The target is a DUF4314 domain-containing protein from Ruminococcus.

Target sequence: MRIPSRNEVESYRSRYPAGTRICCDCMSDDPRPVPPGTTGTVMGVDDMCSIMVSWDNGQGLSLVPGVDSFHVISQEESQSEAHDMGMQL

Starting minibinder sequence: QYIVVVSAERTFEKDGKTYTMRVSRLESGNLRAQIFDENGKMLIFVTEPSKEDLIASIKRQPNFKLILSSPEGRAVMDDPDFYDEVVNN

Structure prediction before any mutation:
């Protein structure tokens, strides 16, 4: 088991900040994998570069880059929600 | 995520540092495991609908495996009474 460098961890934290909406494409070699197509919200990236996700189906399971397949969901709706908070006027 | 109905905690040492593992039953019926460092910072979490799934996920996730790798950490992870405290209450 390799321990990532601090720079590697910070790189993942920059790419997947908390609040990022994400979709699971394939989670393999897990007894109860998050089903393909399930969406969730990133809660953070841990010191092993795993992406901690609170999935919309109620599971809390991390995505392991290089093992699990996933993609970030379009940010247009997420940006619209943030913009509604006070960017008008 | 929401309301914790009951929780149990165990502490363990790894490489001279003390960690706290907390297992909780949530109002939804889901079970959550968290590990905190000495300062109370959450390092990793997992949420699953059953004890079986929770334990399997703990044993699969890289950061859980790393933090629980010490003899005391493995003893906590493998203690059936630990999980049963939140399942049976």

All structures described here, and every gain, loss or lack of change in binding, are computed estimates rather than measurements.

The first variant combines the binder mutations R60->Q and Q61->N. R60, in the first helix, hydrogen-bonds to the backbone of target D29, while Q61, in the following loop, hydrogen-bonds to target S62. The pair is predicted to weaken binding greatly, and no reliable bound arrangement emerges. Both replacements are shorter and may fail to reach their partners, but their effects cannot be separated.

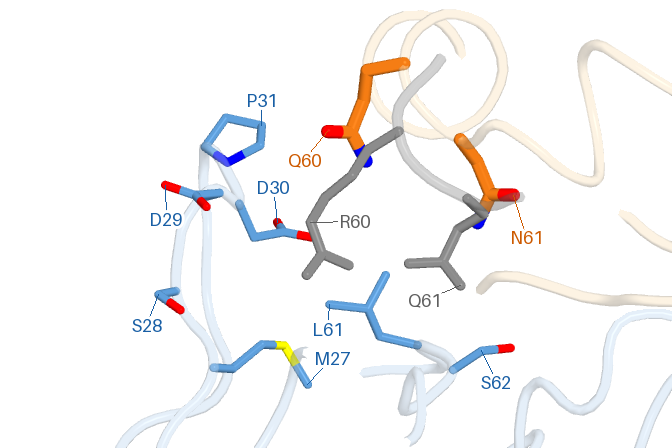
R60->Q and Q61->N near target D29, D30 and S62, with old side chains in gray, new ones in orange and target residues in blue. Each close-up shows one of several predicted models, with close polar atoms joined by dashes; the text follows the consensus of the predictions, so the two can differ.

Q61->L, made on the starting design, replaces only the amide that bonds to target S62. It is predicted to be very harmful, and the binder cannot be placed with confidence. Leucine is branched and has no hydrogen-bonding group on its side chain, which may suit this polar spot poorly.

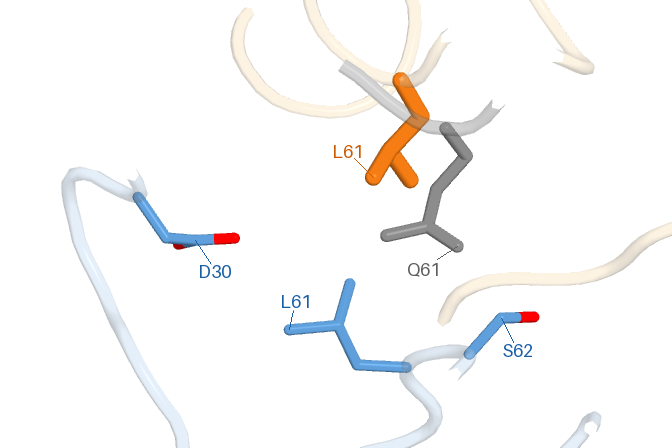
Q61->L beside target D30, L61 and S62.

Binder T47 lies in the fourth strand and pairs with target G60 through a backbone hydrogen bond. With T47->Y, the variant is far inferior to the starting design by the score. The tyrosine keeps that bond and rests against target Q59 and G60, but binder E48 loses its hydrogen bond to target Q59. The ring may be too bulky for the place where the strands meet.

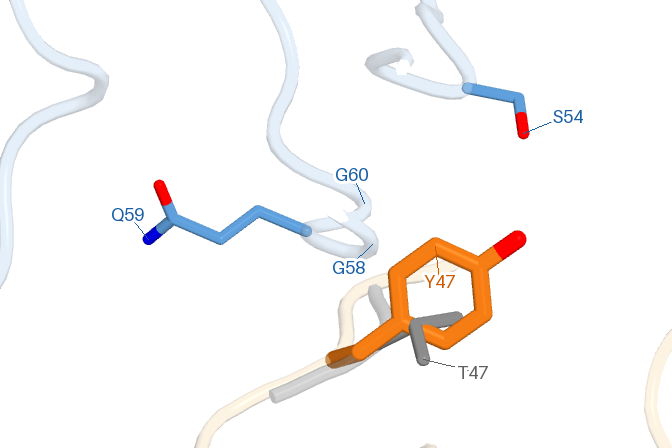
T47->Y with target G58, Q59 and G60.

R60->L exchanges the binder arginine that bonds to the backbone of target D29 for a hydrophobic residue. The mutation is predicted to be harmless, though it offers no gain and is not kept. Leucine lies against target P31, and this nonpolar contact may make up for the missing hydrogen bond.

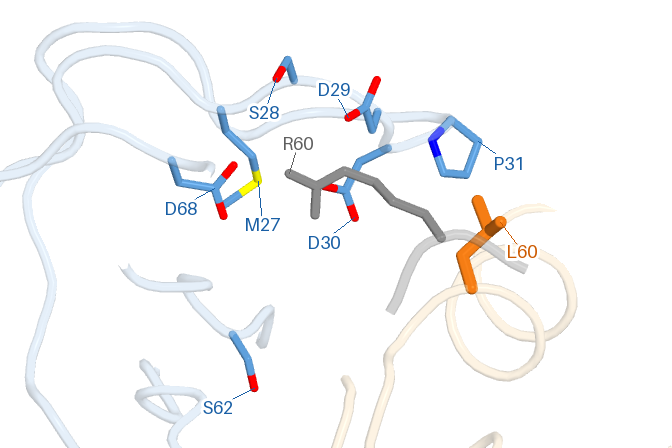
R60->L at the target loop containing D29, D30 and P31.

P49->E alters a binder loop residue that leans on target R32. Predicted binding is essentially unchanged, so the starting design remains the reference. The glutamate still touches that arginine and adds a salt bridge to it. An exposed charge pair may yield little once the loss of bound water and of proline's rigidity is paid for.

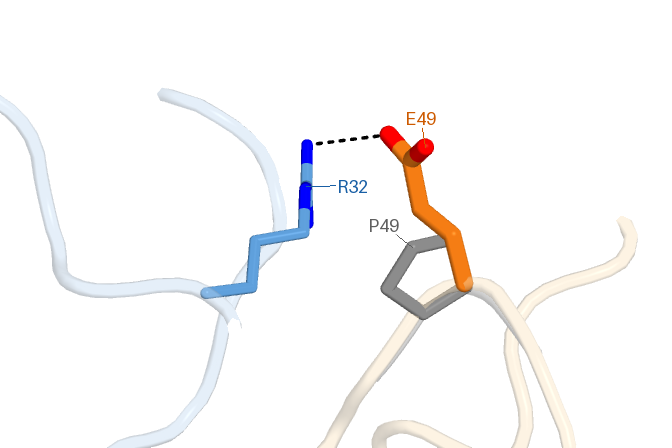
P49->E next to target R32.

N63->M and I67->L are made together in the binder's second helix, where N63 contacts target D46 and M48 and I67 has no lasting contact with the target. This variant is predicted to strengthen binding and becomes the best design so far, with both mutations carried forward. M63 extends the contact to target D47, L67 stays clear of the target, and binder R60 now also presses against target D29. A long, flexible methionine plausibly covers this loop better, although neither mutation is tested alone.

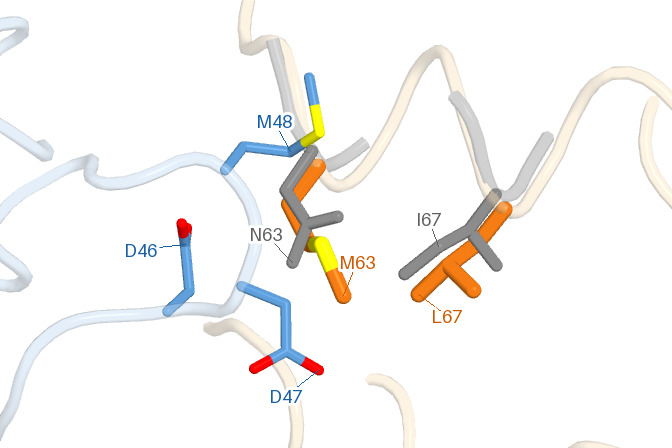
N63->M and I67->L, shown with target D46, D47 and M48.

The next variant pairs F45->L with M63->V. Binder F45, in the fourth strand, sits against target M43, M52 and G60, and M63 spans target D46, D47 and M48. Together the mutations are predicted to be severely damaging. L45 no longer reaches target G60, V63 no longer reaches target D47, and the binder shifts. New contacts appear, including a salt bridge from binder K41 to target D47, but binder I44 leaves target M52 and binder E48 leaves target Q59 and L61. Either smaller side chain, or both, could be unsettling the fit.

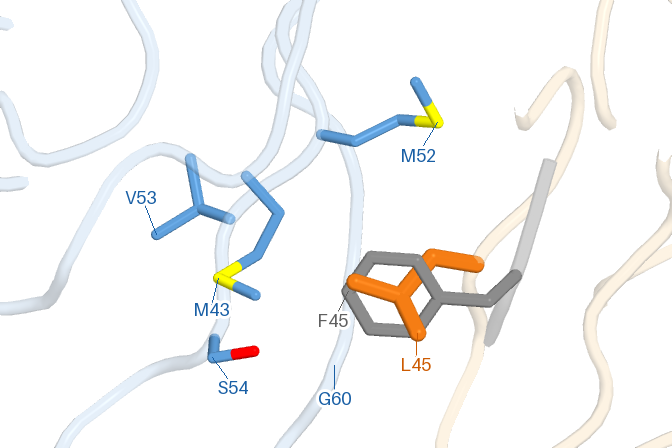
F45->L facing target M43, M52 and G60.

V46->A trims a binder strand residue that only grazes target G60 and L61. It is predicted to be tolerated, without improving on the best design so far, and is set aside. Alanine retains a faint contact with target G60. Nearby contacts rearrange, with binder E48 giving up target L61 while forming a salt bridge to target R32. The valine itself seems to contribute little to the interface.

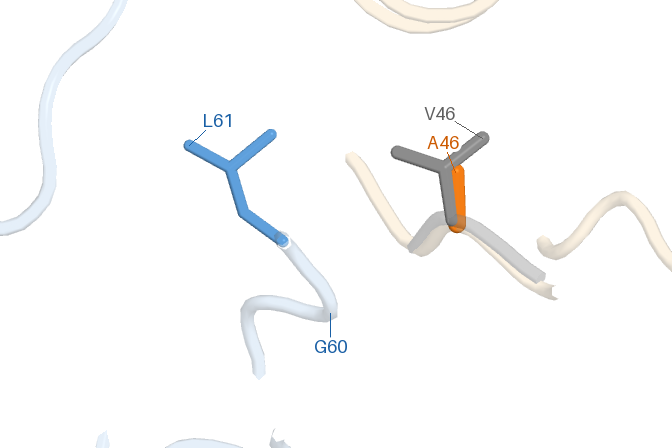
V46->A near target G60 and L61.

In the second helix, binder L66 nestles against target I3 and M48. The mutation L66->I is predicted to weaken binding. Isoleucine keeps target M48 but touches target M1 in place of I3. Since the side chains are equally large and similarly hydrophobic, shape is the likely cause: branching next to the backbone changes the reach and is somewhat less favorable in a helix.

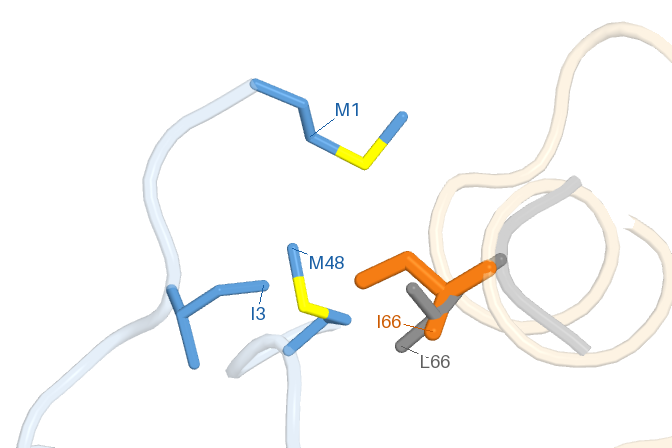
L66->I among target M1, I3 and M48.

E48->A removes a binder carboxylate that hydrogen-bonds to target Q59, from a side chain that also rests on target L61 and lies near the like-charged target D30. By the score, the variant is level with the best design so far, and it is not adopted. Alanine makes no persistent target contact. Binder T47 gains contacts with target G60 and binder S57 bonds to target D30, while the bonds from binder N30 to target G58 and binder Q61 to target S62 disappear. Relief of charge repulsion and the new contacts may balance the losses.

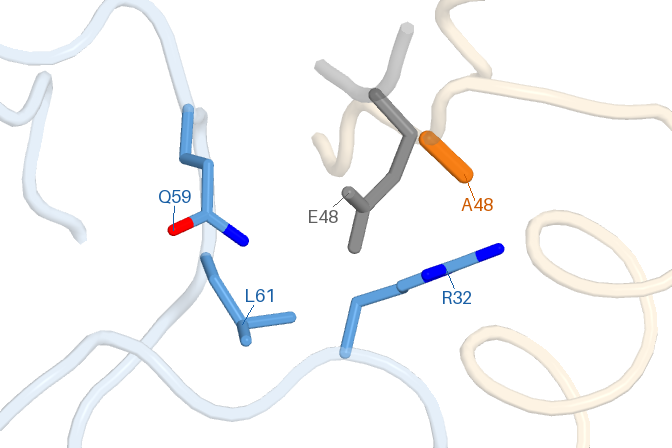
E48->A with target R32, Q59 and L61.

E48->D keeps the charge but shortens the same binder side chain, which contacts target Q59 and L61. This mutation is predicted to be highly damaging. Aspartate reaches neither residue and merely brushes target R32. Alanine gives up those contacts without penalty, so their loss is not a sufficient explanation. A charge held close to the backbone without a good partner, and aspartate's poor fit to strands, are possible causes.

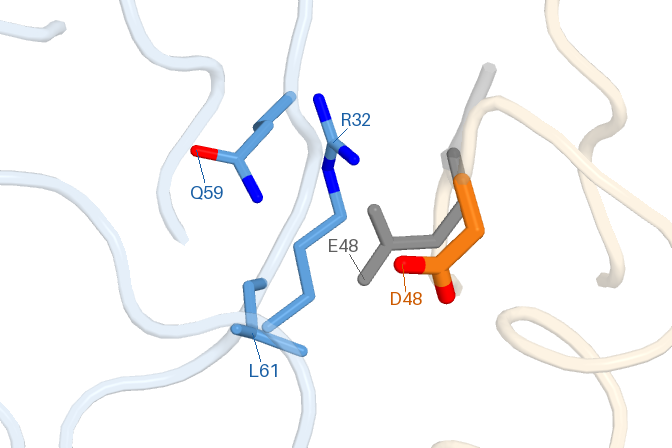
E48->D with target R32, Q59 and L61.

F45->T puts a small polar residue in place of the binder ring that covers target M43, M52 and G60. The change is predicted to weaken binding sharply. Threonine has only marginal contact with target M52, G60 and S62, and none with M43. The methionine-rich face of the target's sheet appears to need a broad hydrophobic partner, which also fits the earlier variant containing F45->L.

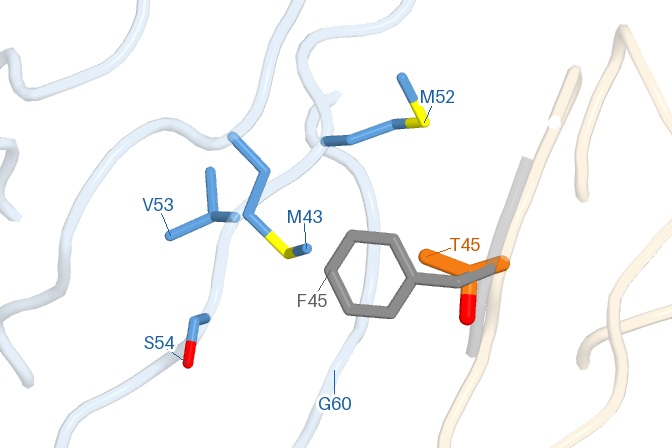
F45->T opposite target M43, M52 and G60.

Q61->E converts the binder amide that bonds to target S62 into an acid of nearly the same shape. It is predicted to be harmless but no more, and glutamine stays. The glutamate hydrogen-bonds to the backbone of target S62, although it sits near the negative target D30, and binder P62 loses contact with target V64. Alongside the leucine and asparagine variants, this suggests that a polar side chain of glutamine's length suits the position.

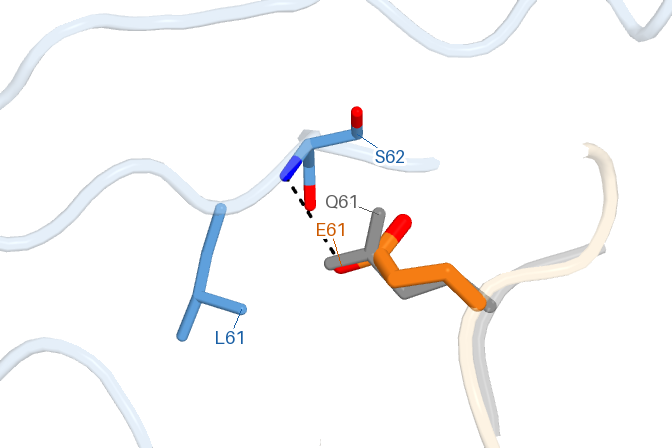
Q61->E beside target L61 and S62.

Binder I44, in the fourth strand, is in contact with target M52. For I44->Y, the result is far inferior by the score. The tyrosine keeps that contact and adds a hydrogen bond to target S62. Elsewhere, binder E48 trades target Q59 and L61 for a salt bridge with target R32, binder Y2 meets target S54, and binder A56 lifts off target P31. The larger ring may force a poorer overall fit that its own contacts cannot repay.

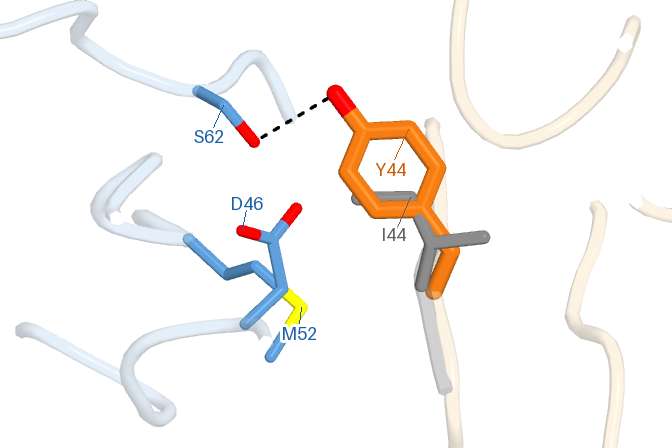
I44->Y near target D46, M52 and S62.

K65->R swaps one long basic residue for another where the binder's second helix touches target M1. The swap is predicted to be tolerated, with no real effect on binding, and is not retained. Arginine lies against the same methionine, probably because either side chain can supply the nonpolar stem needed there.

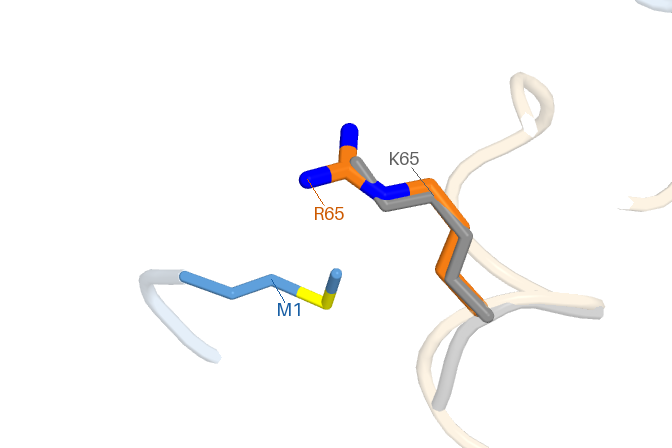
K65->R next to target M1.

T47->I changes the binder residue whose backbone pairs with target G60. This mutation is predicted to be advantageous, and it joins N63->M and I67->L in the best design so far. Isoleucine preserves the backbone bond and adds contact with target Q59 and G60. Tyrosine touches the same residues but displaces binder E48 from target Q59, which isoleucine does not. The benefit therefore probably comes from a compact, strand-favoring shape that adds nonpolar surface without crowding.

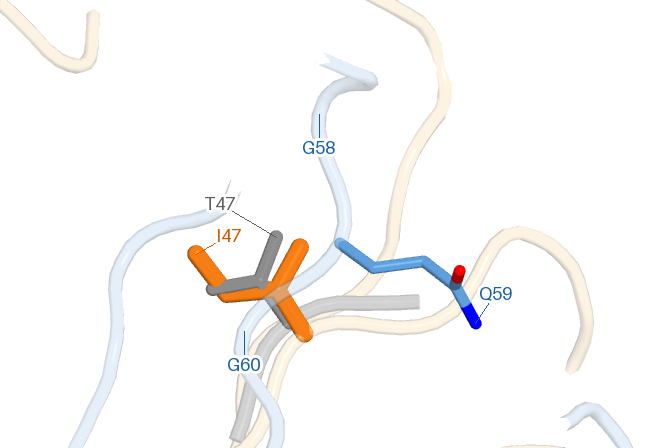
T47->I with target G58, Q59 and G60.

V46->A is next combined with P49->A. Binder V46 has only glancing contact with target G60 and L61, whereas P49 rests on target R32. The combination is predicted to be harmful. Each alanine is left with a faint contact, A46 with target G60 and A49 with target R32, and binder E48 loses target L61. Since V46->A alone is neutral, and so is a glutamate that keeps position 49 against the arginine, suspicion falls on P49->A. However, V46->A has not been tested alone in the presence of I47.

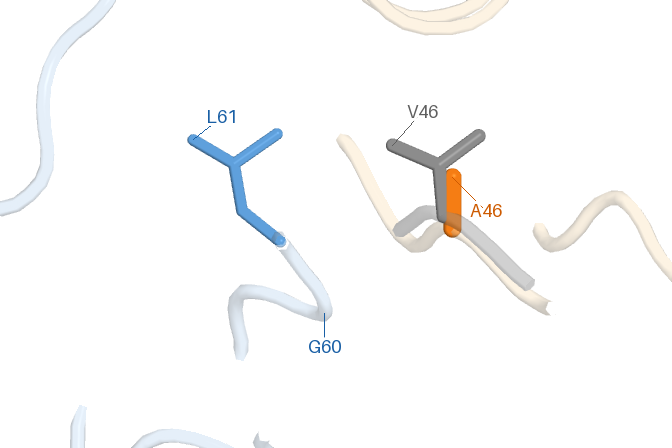
V46->A near target G60 and L61.

S57->T adds a methyl group to a residue in the binder's first helix that just skims target L61. It is predicted to be helpful and is carried into the best design so far. Threonine lightly touches target P31 as well as L61, while binder Q61 loses its bond to target S62 and binder P62 its contact with target V64. The methyl may fill a small gap, but the contacts do not clearly explain the gain. They do suggest that the bond to target S62 is dispensable.

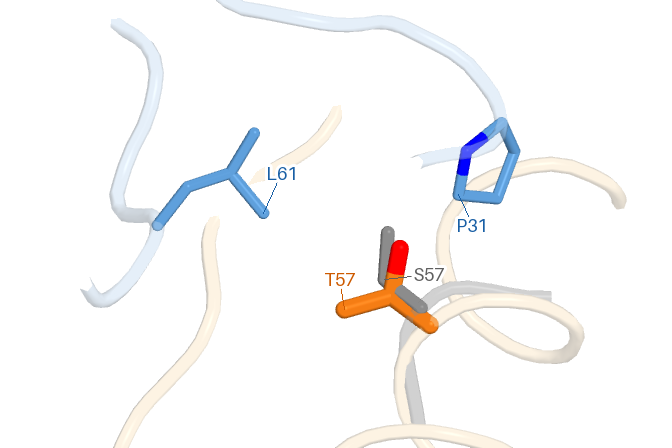
S57->T near target P31 and L61.

Y2->W and I47->W introduce tryptophan at two binder sites. Y2, near the N-terminus, hydrogen-bonds to target S54, and I47 both pairs with target G60 and lies against target Q59. The variant is predicted to weaken binding drastically, and no trustworthy complex is obtained. Crowding at position 47 would agree with the tyrosine result there, but loss of the Y2 hydroxyl may also contribute.

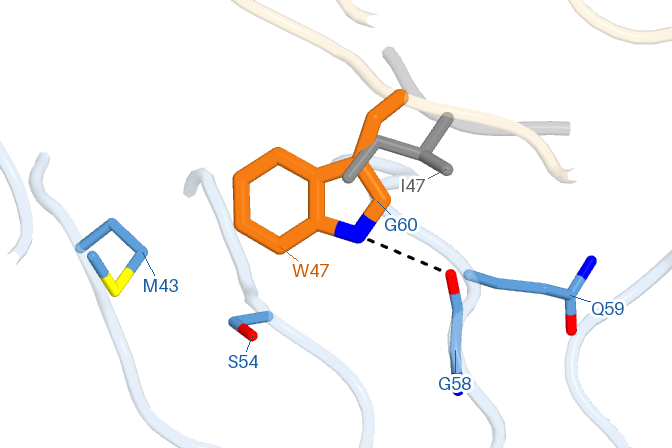
I47->W with target S54, G58, Q59 and G60.

The best design overall carries T47->I, S57->T, N63->M and I67->L. It is far superior to the starting design by the score, and its interface is predicted with confidence.

Final sequence: QYIVVVSAERTFEKDGKTYTMRVSRLESGNLRAQIFDENGKMLIFVIEPSKEDLIATIKRQPMFKLLLSSPEGRAVMDDPDFYDEVVNN

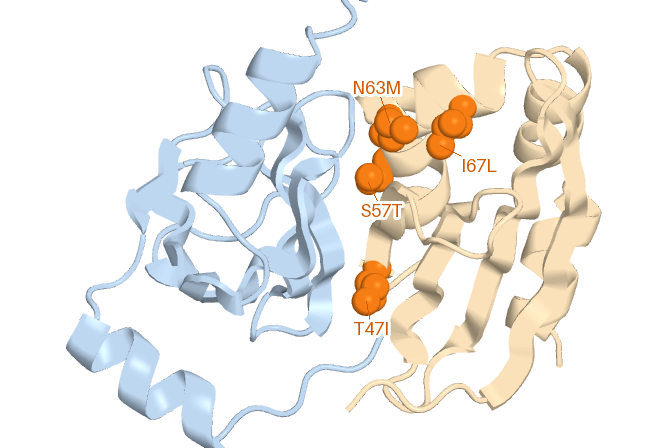
The final complex, with the target in pale blue, the binder in pale orange and the side chains that differ from the start as orange spheres.

For this target, the predictions favor a binder strand that pairs with the backbone of target G60 and presents well-fitted hydrophobic side chains. Binder position 45 needs a broad one, such as phenylalanine, over target M43 and M52. Positions 44 and 47 suit isoleucine, against target M52 and Q59 respectively. In the second helix, the predictions favor leucine at binder position 66 against target I3 and M48, and methionine at 63 along target D46 to M48, the latter supported only together with L67.

Around the target loop from D29 to R32, the predictions allow more choice: proline or glutamate at binder position 49, arginine or leucine at 60, and glutamine or glutamate at 61, with threonine preferred to serine at 57. They argue against aromatic rings at binder positions 44 and 47, a small residue at 45, aspartate at 48, leucine at 61, isoleucine at 66, and alanine at both 46 and 49. An added salt bridge or hydrogen bond does not by itself improve predicted binding; the gains accompany modest additions of nonpolar surface that leave the strand pairing intact.